Client: The target is a bacterial PIN domain-containing protein: MAPKAVRIFLDSNVILSGFISDRGAPRILLDLLSLDLPFLKSLTGRYNIMEIERNLTKKMPGCIPIYKRYLPKLNLEIIALPSGDEIKKYAGTTADKDIPVLVSALKGNADFLVTGDKKDFSHLKEAKIFPFKIASPSEFLAVIPDILKGG

My starting minibinder is: EPTLAEILKLIFPVLYEEVMAEFGESDDELIEELEELKEAMEKIGDDDDSEEAAIEAYRKLAKAYRKLRRAARRR

Folding the sequences together gives this model.
């Protein structure tokens, strides 16, 4: 049997940073994911896509067509928006703005949440509320050799 | 926290082995270029000053992988 792909959920800031800048760990990660390697599966949420598009509309509206051509190359599975009831289950666990991201990663059965704002989520890892690991882009890239061994 | 150069030196061999496992018989000229990239990556230092060279080698490997995958689909 083929080993199960590691499922990685990309936070909005990772996708946005990798789209905007051709340097740094976010872009390196996005380039890797664009290869559609069998041991990795990339995810994000509809919530995250909406957040990225709001940011681009406000700050760089001319980039929207380019972004829309770029996004499919990432081979993302898009997780549907959480319901109000799904959100309510986690009220009070972290900032309200972060709950839809965390619930989306949970709904997608993510093994990792990859984010540029890791310290915003560090409290949640200690509380063991979510089953996925939280990593920066550089931290995730550093574990890739171990992922292949574990396969 | 590792530098980006250190990270790229860790992931490059993983991607290289995937390329060789999938396409090692496909395009001798391109595979030879990839072997030269692997040797070059092994010599790159682990500090921030090595970042540009490591990124460039990594991107060349990724480009080669896409080219090989595209060629394989036509066969």
């Amino acid at each position: 049997m083929a080993p199960k792909a590691v499922r990685i959920f990309l936070d909005s800031n990772v996708i946005l940073s990798g789209f905007i800048s051709d340097r740094g760990a976010p872009r390196i990660l996005l380039d890797l994911l664009s290869l559609d390697l069998p041991f990795l599966k990339s995810l994000t949420g509809r919530y995250n896509i909406m957040e990225i598009e709001r940011n681009l509309t406000k700050k760089m509206p001319g980039c929207i067509p380019i972004y829309k051509r770029y996004l499919p190359k990432l081979n993302l599975e898009i997780i549907a928006l959480p319901s109000g009831d799904e959100i309510k289950k986690y009220a009070g666990t972290t900032a309200d703005k972060d709950i839809p991201v965390l619930v989306s990663a949970l709904k997608g059965n993510a093994d990792f949440l990859v984010t540029g704002d890791k310290k915003d989520f560090s409290h949640l890892k200690e509380a063991k509320i979510f089953p996925f690991k939280i990593a920066s882009p550089s931290e995730f890239l550093a574990v890739i050799p171990d992922i292949l061994k574990g396969g | 926290e590792p530098t980006l150069a250190e990270i790229l030196k860790l992931i490059f061999p993983v991607l290289y082995e995937e390329v060789m496992a999938e396409f090692g018989e496909s395009d001798d000229e391109l595979i030879e270029e990839l072997e030269e990239l692997k040797e070059a990556m092994e010599k790159i230092g682990d500090d921030d000053d090595s970042e540009e060279a490591a990124i460039e080698a990594y991107r060349k490997l990724a480009k080669a992988y896409r080219k090989l995958r595209r060629a394989a689909r036509r066969r």

Consultant: All structures and binding effects here come from computation, not measurement.

Client: Would ordering L8E give me a better binder than I have now?

Consultant: No, a far worse one is predicted. Leu8, on the binder's first helix, rests against target Ile28, and the mutant has no reliably placed complex. A charge probably fares badly against that hydrophobic side chain.

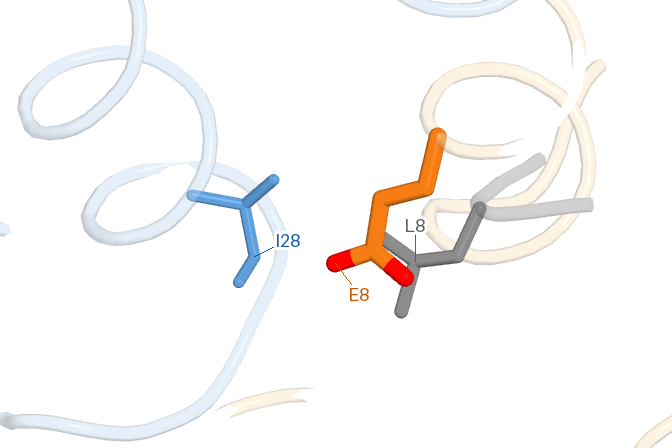
L8E overlaid on the parent's pose near target Ile28, with the old side chain gray, the new one orange and the target's residues blue. Dashes in these pictures mark polar contacts in a single prediction; the description keeps to bonds found in a majority of the models.

Client: In what direction, if any, would L15G+E52L move binding to the target?

Consultant: Sharply downward, by prediction. Binder Leu15 touches target Leu35, while Glu52, on the binder's third helix, forms a salt bridge with target Arg23. Glycine removes a hydrophobic side chain and leucine removes a charge. Either could matter, and no dependable pose emerges.

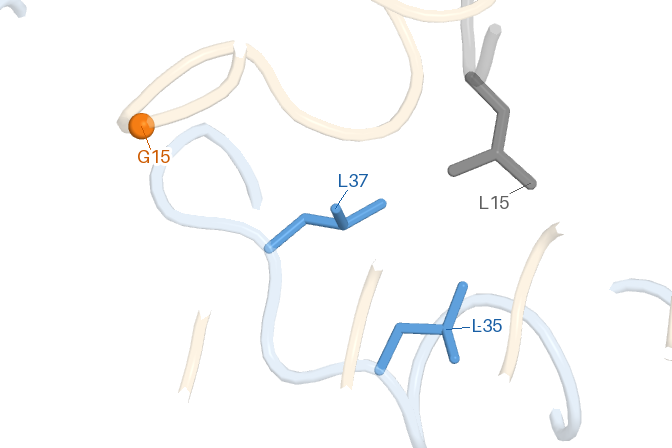
L15G overlaid on the parent's pose, with target Leu35 and Leu37.

Client: In which direction does E51R+R59L push binding?

Consultant: Downward, as modelled. Binder Glu51 has no steady contact, but Arg59 pairs with target Asp31 and hydrogen-bonds to the backbone of target Asp22. Leucine can do neither, though the mutant's placement is uncertain and the charge reversal may contribute.

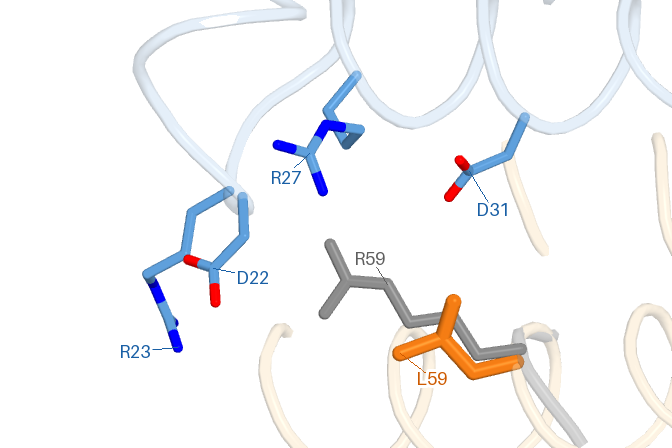
R59L overlaid on the parent's pose, with target Asp22, Arg23, Arg27 and Asp31.

Client: Categorise E1A: affinity-enhancing, affinity-reducing, or affinity-neutral.

Consultant: Affinity-reducing in the prediction. Glu1, in the binder's opening loop, hydrogen-bonds to target Ser138. Alanine's side chain cannot, which may be why the mutant finds no convincing pose.

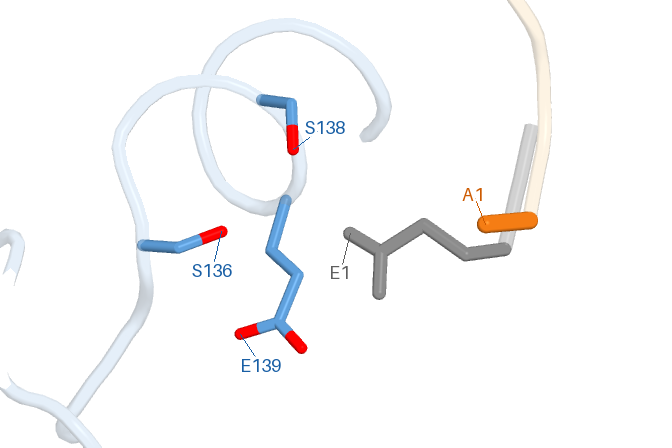
E1A beside target Ser136, Ser138 and Glu139.

Client: Would ordering I7M+E52A give me a better binder?

Consultant: No, expect a worse one. First-helix Ile7 touches target Ser138 and Leu141, whereas methionine keeps only Ser138. Ala52 gives up the salt bridge to target Arg23. Binder Glu18 gains a contact with target Phe39, apparently too little to compensate.

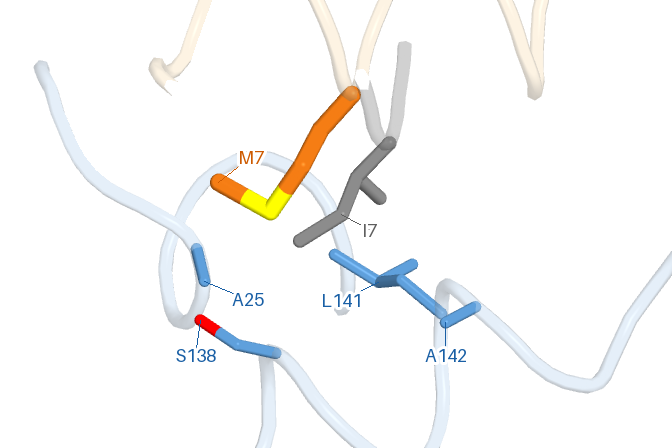
I7M among target Ala25, Ser138, Leu141 and Ala142.

Client: In what direction, if any, would L8R move binding?

Consultant: Steeply downward in the prediction. Arginine replaces the binder leucine lying against target Ile28, and the complex becomes uncertain. Both charges fail here, suggesting that this spot needs a nonpolar side chain.

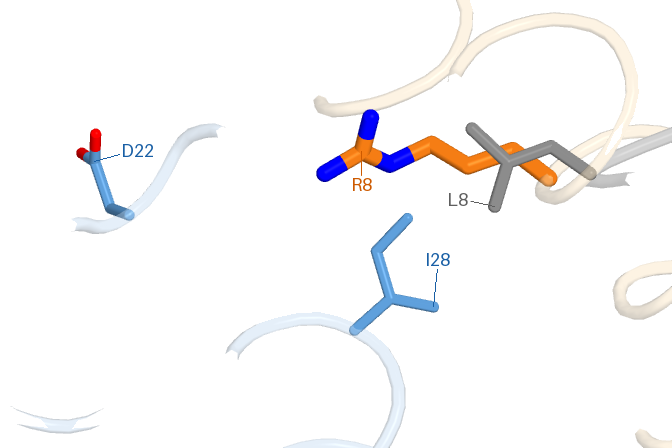
L8R beside target Asp22 and Ile28.

Client: In which direction does Y58K push binding?

Consultant: Predicted binding goes down. Third-helix Tyr58 leans on target Ile28 and hydrogen-bonds to the target backbone at Ile28 and Leu32. The lysine mutant cannot be placed reliably; a flexible, charged chain is probably a poor substitute for the ring.

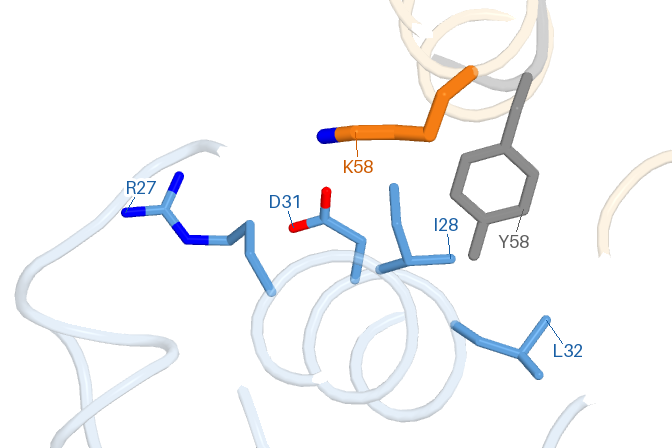
Y58K overlaid on the parent's pose, with target Arg27, Ile28, Asp31 and Leu32.

Client: Is L10G+A62V affinity-enhancing, affinity-reducing, or affinity-neutral?

Consultant: Strongly affinity-enhancing, as computed, so this mutant becomes the parent. Binder Leu10 only grazes target Ala142 and Pro145, and glycine still brushes Pro145. Third-helix Val62 meets target Leu35 as alanine does, perhaps filling the space better. Binder Leu4 gains target Ile28 and binder Glu18 gains target Phe39, while Arg59 loses its salt bridge to target Asp31. Neither mutation can take the credit alone.

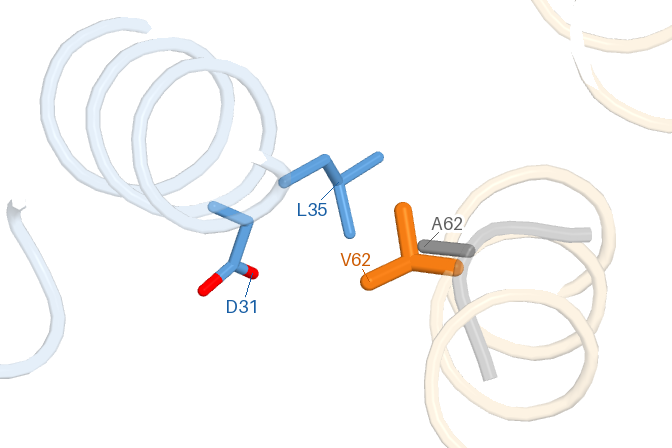
A62V beside target Asp31 and Leu35.

Client: Would ordering L4H+Y58R improve on what I have now?

Consultant: No, it gives a far worse predicted binder. His4 keeps leucine's contacts with target Gly24 and Ile28. Arg58 trades tyrosine's hydrogen bonds for one to the target's Asp22 backbone and salt bridges to Asp22 and Asp31, but sits near the target's positive Arg27. Binder Ile7 and Arg59 also lose contacts. New salt bridges evidently guarantee nothing.

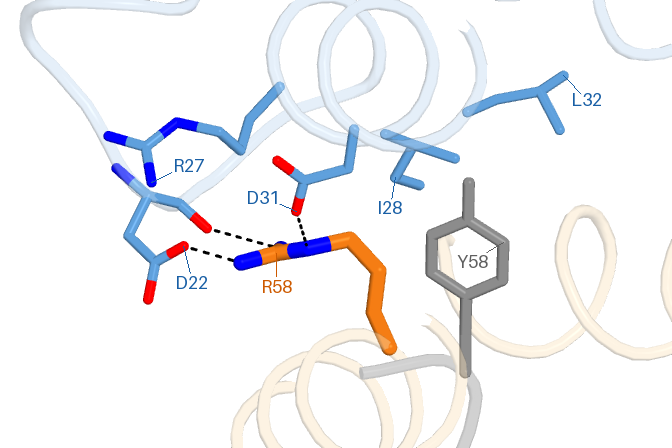
Y58R among target Asp22, Arg27, Ile28, Asp31 and Leu32.

Client: In what direction, if any, would V14A+I55L move binding?

Consultant: Far downward, as modelled. First-helix Val14 nestles against target Ile144, Pro145 and Leu148, a patch that alanine loses. Binder position 55 goes from skimming target Arg23 to contacting Ala25 and Ile28, but the whole binder sits differently. Losing the valine's hydrophobic anchor may allow that shift.

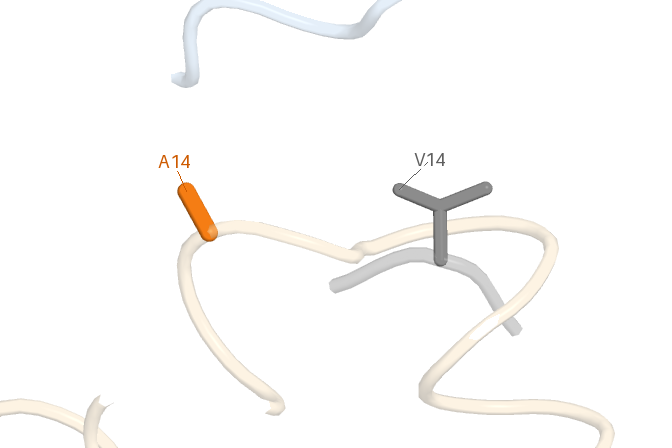
V14A, with the parent overlaid on the mutant's pose and no target residue near enough to draw.

Client: In which direction does R69K push binding?

Consultant: Upward, by prediction, and it joins L10G+A62V in the parent. At this third-helix position, arginine and lysine both hydrogen-bond to the backbone of target Leu35, so the contacts don't explain the gain.

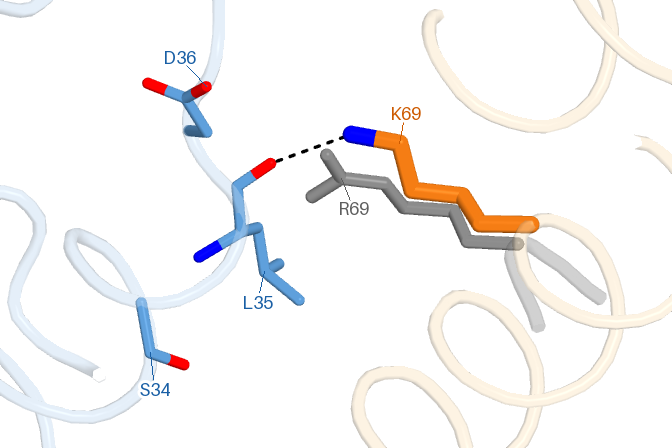
R69K beside target Ser34, Leu35 and Asp36.

Client: How would you categorise the effect of L4F+I7M on affinity?

Consultant: Strongly affinity-reducing in the prediction. Phe4 keeps target Gly24 and Ile28 but loses Ala25, which Met7 adds to its contacts. The binder's opening loop gains target Ser138, yet binder Leu8, Val14 and Leu15 lose target Ile28, Pro145 and Leu37, respectively. The bulkier or longer side chains may disturb the seating of the first helix.

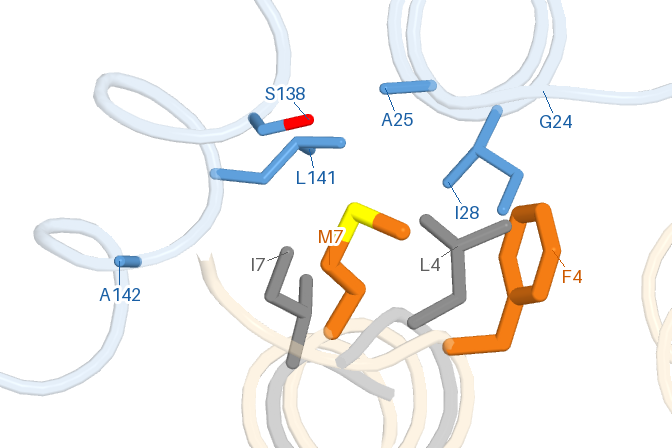
L4F+I7M among target Gly24, Ala25, Ile28, Ser138, Leu141 and Ala142.

Client: Would ordering R59W give me a better binder?

Consultant: No, a much worse one is expected. Binder Arg59 hydrogen-bonds to the backbone of target Asp22, while tryptophan merely lies against that residue. A bulky ring seems ill suited to this polar spot.

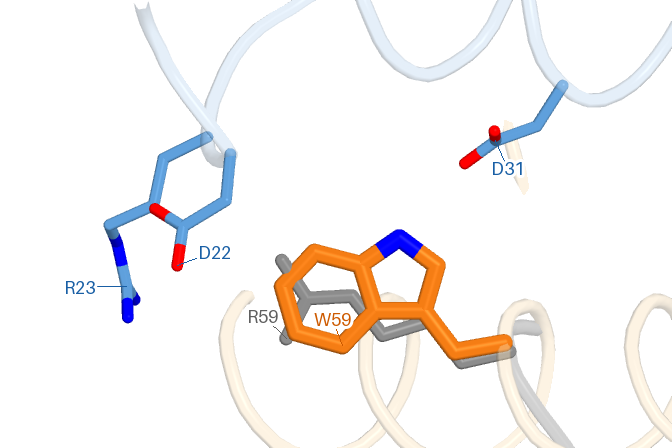
R59W beside target Asp22, Arg23 and Asp31.

Client: In what direction, if any, would E1D+I11A move binding?

Consultant: Computed binding falls a long way. In this parent Glu1 only brushes target Ser136 and Ser138, and aspartate has no lasting contact. First-helix Ile11 presses on target Leu141, which alanine scarcely reaches. Binder Ile7 gains target Ala142, while Leu4 loses target Ala25. A gap at position 11 is the likelier cause, though it isn't isolated.

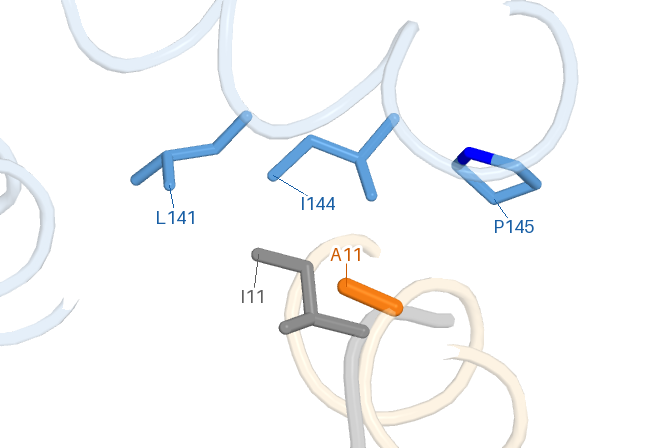
I11A beside target Leu141, Ile144 and Pro145.

Client: In which direction does I55L push binding?

Consultant: Nowhere; predicted binding stays about level, and the parent is kept. Binder Ile55 has no stable contact here, and leucine reaches target Ile28 without evident benefit. That points toward V14A as the trouble in V14A+I55L, although the parents differ.

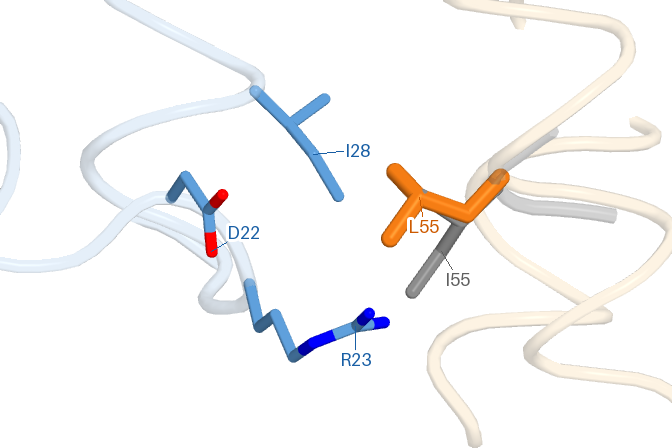
I55L beside target Asp22, Arg23 and Ile28.

Client: Categorise K69Y: affinity-enhancing, affinity-reducing, or affinity-neutral.

Consultant: Affinity-reducing, as modelled. Binder Lys69 donates a hydrogen bond to the backbone of target Leu35, whereas tyrosine finds no steady partner. A flexible donor, as in lysine or arginine, probably reaches that backbone more easily.

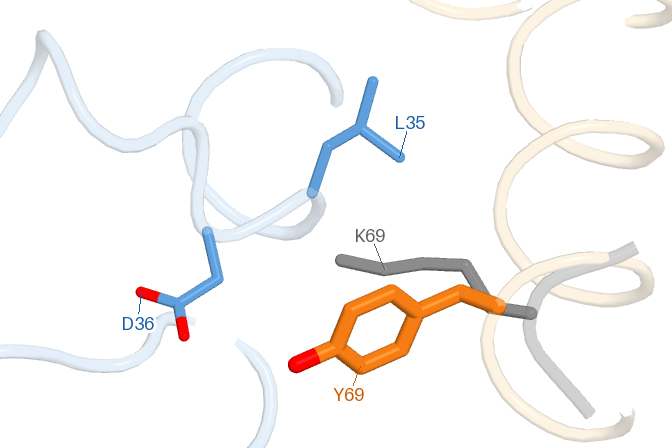
K69Y beside target Leu35 and Asp36.

Client: Would ordering P2Q+R59F give me a better binder?

Consultant: No, a worse one by prediction. Binder loop position 2 grazes target Ala142 either way. Phe59 touches target Ile28 but forfeits the hydrogen bond to target Asp22. Binder Leu4 loses target Gly24 and Ala25, while Ile7 gains target Ala142. Every mutant replacing Arg59 with a hydrophobic residue fares worse, suggesting that its polar contact matters.

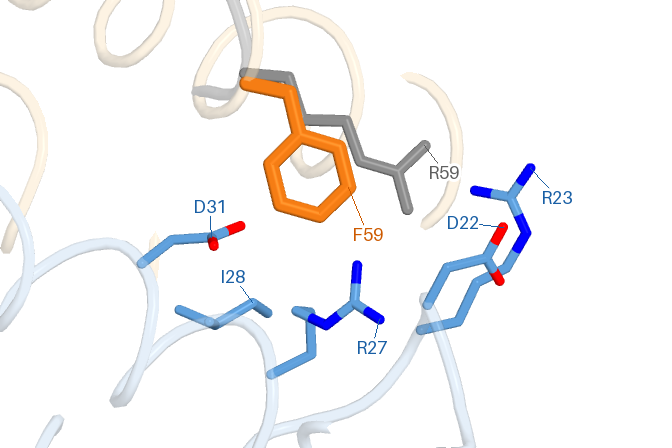
R59F among target Asp22, Arg23, Arg27, Ile28 and Asp31.

Client: In what direction, if any, would E1L+Y58F move binding?

Consultant: Downward, as computed. Leu1 loses glutamate's faint touch on target Ser136 and Ser138. Phe58 sits against target Ile28 and Leu32 but lacks the hydroxyl to bond with their backbone, and binder Ile7 gains target Ala142. Either mutation could be responsible, since E1A alone also hurts the starting design.

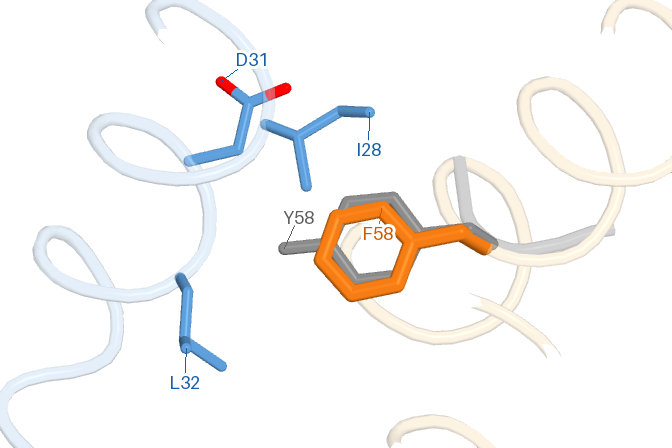
Y58F beside target Ile28, Asp31 and Leu32.

Client: In which direction does E52Y+Y58W push binding?

Consultant: It stays roughly put in the prediction, so the parent stands. Tyr52 lies against target Arg23 in place of the salt bridge, and Trp58 covers target Ile28 and Leu32 without tyrosine's hydrogen bonds. Binder Val62 gains target Asp31, and Leu4 loses target Gly24. Broader aromatic contact may offset the lost polar bonds, or one mutation may mask the other.

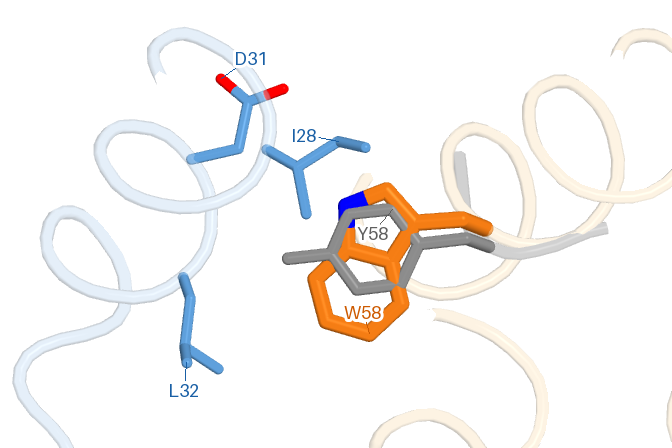
Y58W beside target Ile28, Asp31 and Leu32.

Client: Which design comes out best overall?

Consultant: The one carrying L10G+A62V+R69K, with a confidently modelled interface and far better predicted binding than the start: EPTLAEILKGIFPVLYEEVMAEFGESDDELIEELEELKEAMEKIGDDDDSEEAAIEAYRKLVKAYRKLKRAARRR

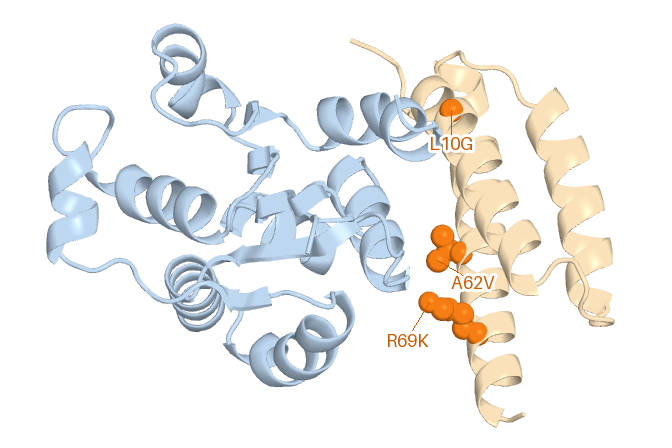
The final complex, with the target pale blue, the binder pale orange and side chains that differ from the start as orange spheres.

Client: What does this target want from a binder?

Consultant: The predictions favor a hydrophobic face on the binder's first helix. Leu4 and Leu8 meet target Ile28, Ile7 and Ile11 meet target Leu141, Val14 covers target Pro145 and Leu148, and Leu15 reaches target Leu32, Leu35 and Leu37. Glu18 extends that face to target Phe39.

On the third helix, they favor an aromatic residue at 58 against target Ile28, with Val62 and Tyr65 on target Leu35; the valine's apparent benefit is seen only alongside Gly10. Long polar side chains complete the interface. Arg59 and Lys69 bond to the target backbone at Asp22 and Leu35, Glu52 pairs with target Arg23, and Arg66 engages target Asp31 and Ser34. The roles of binder Glu18, Tyr65 and Arg66 rest on modelled contacts alone.

The predictions disfavor charge at binder position 8, positive residues at 58, and aromatic rings at 59 or 69. Paired mutations also argue against shrinking 11, 14 or 15, or putting a ring at 4 or methionine at 7. They favor preserving the close hydrophobic fit over adding contacts that disturb it.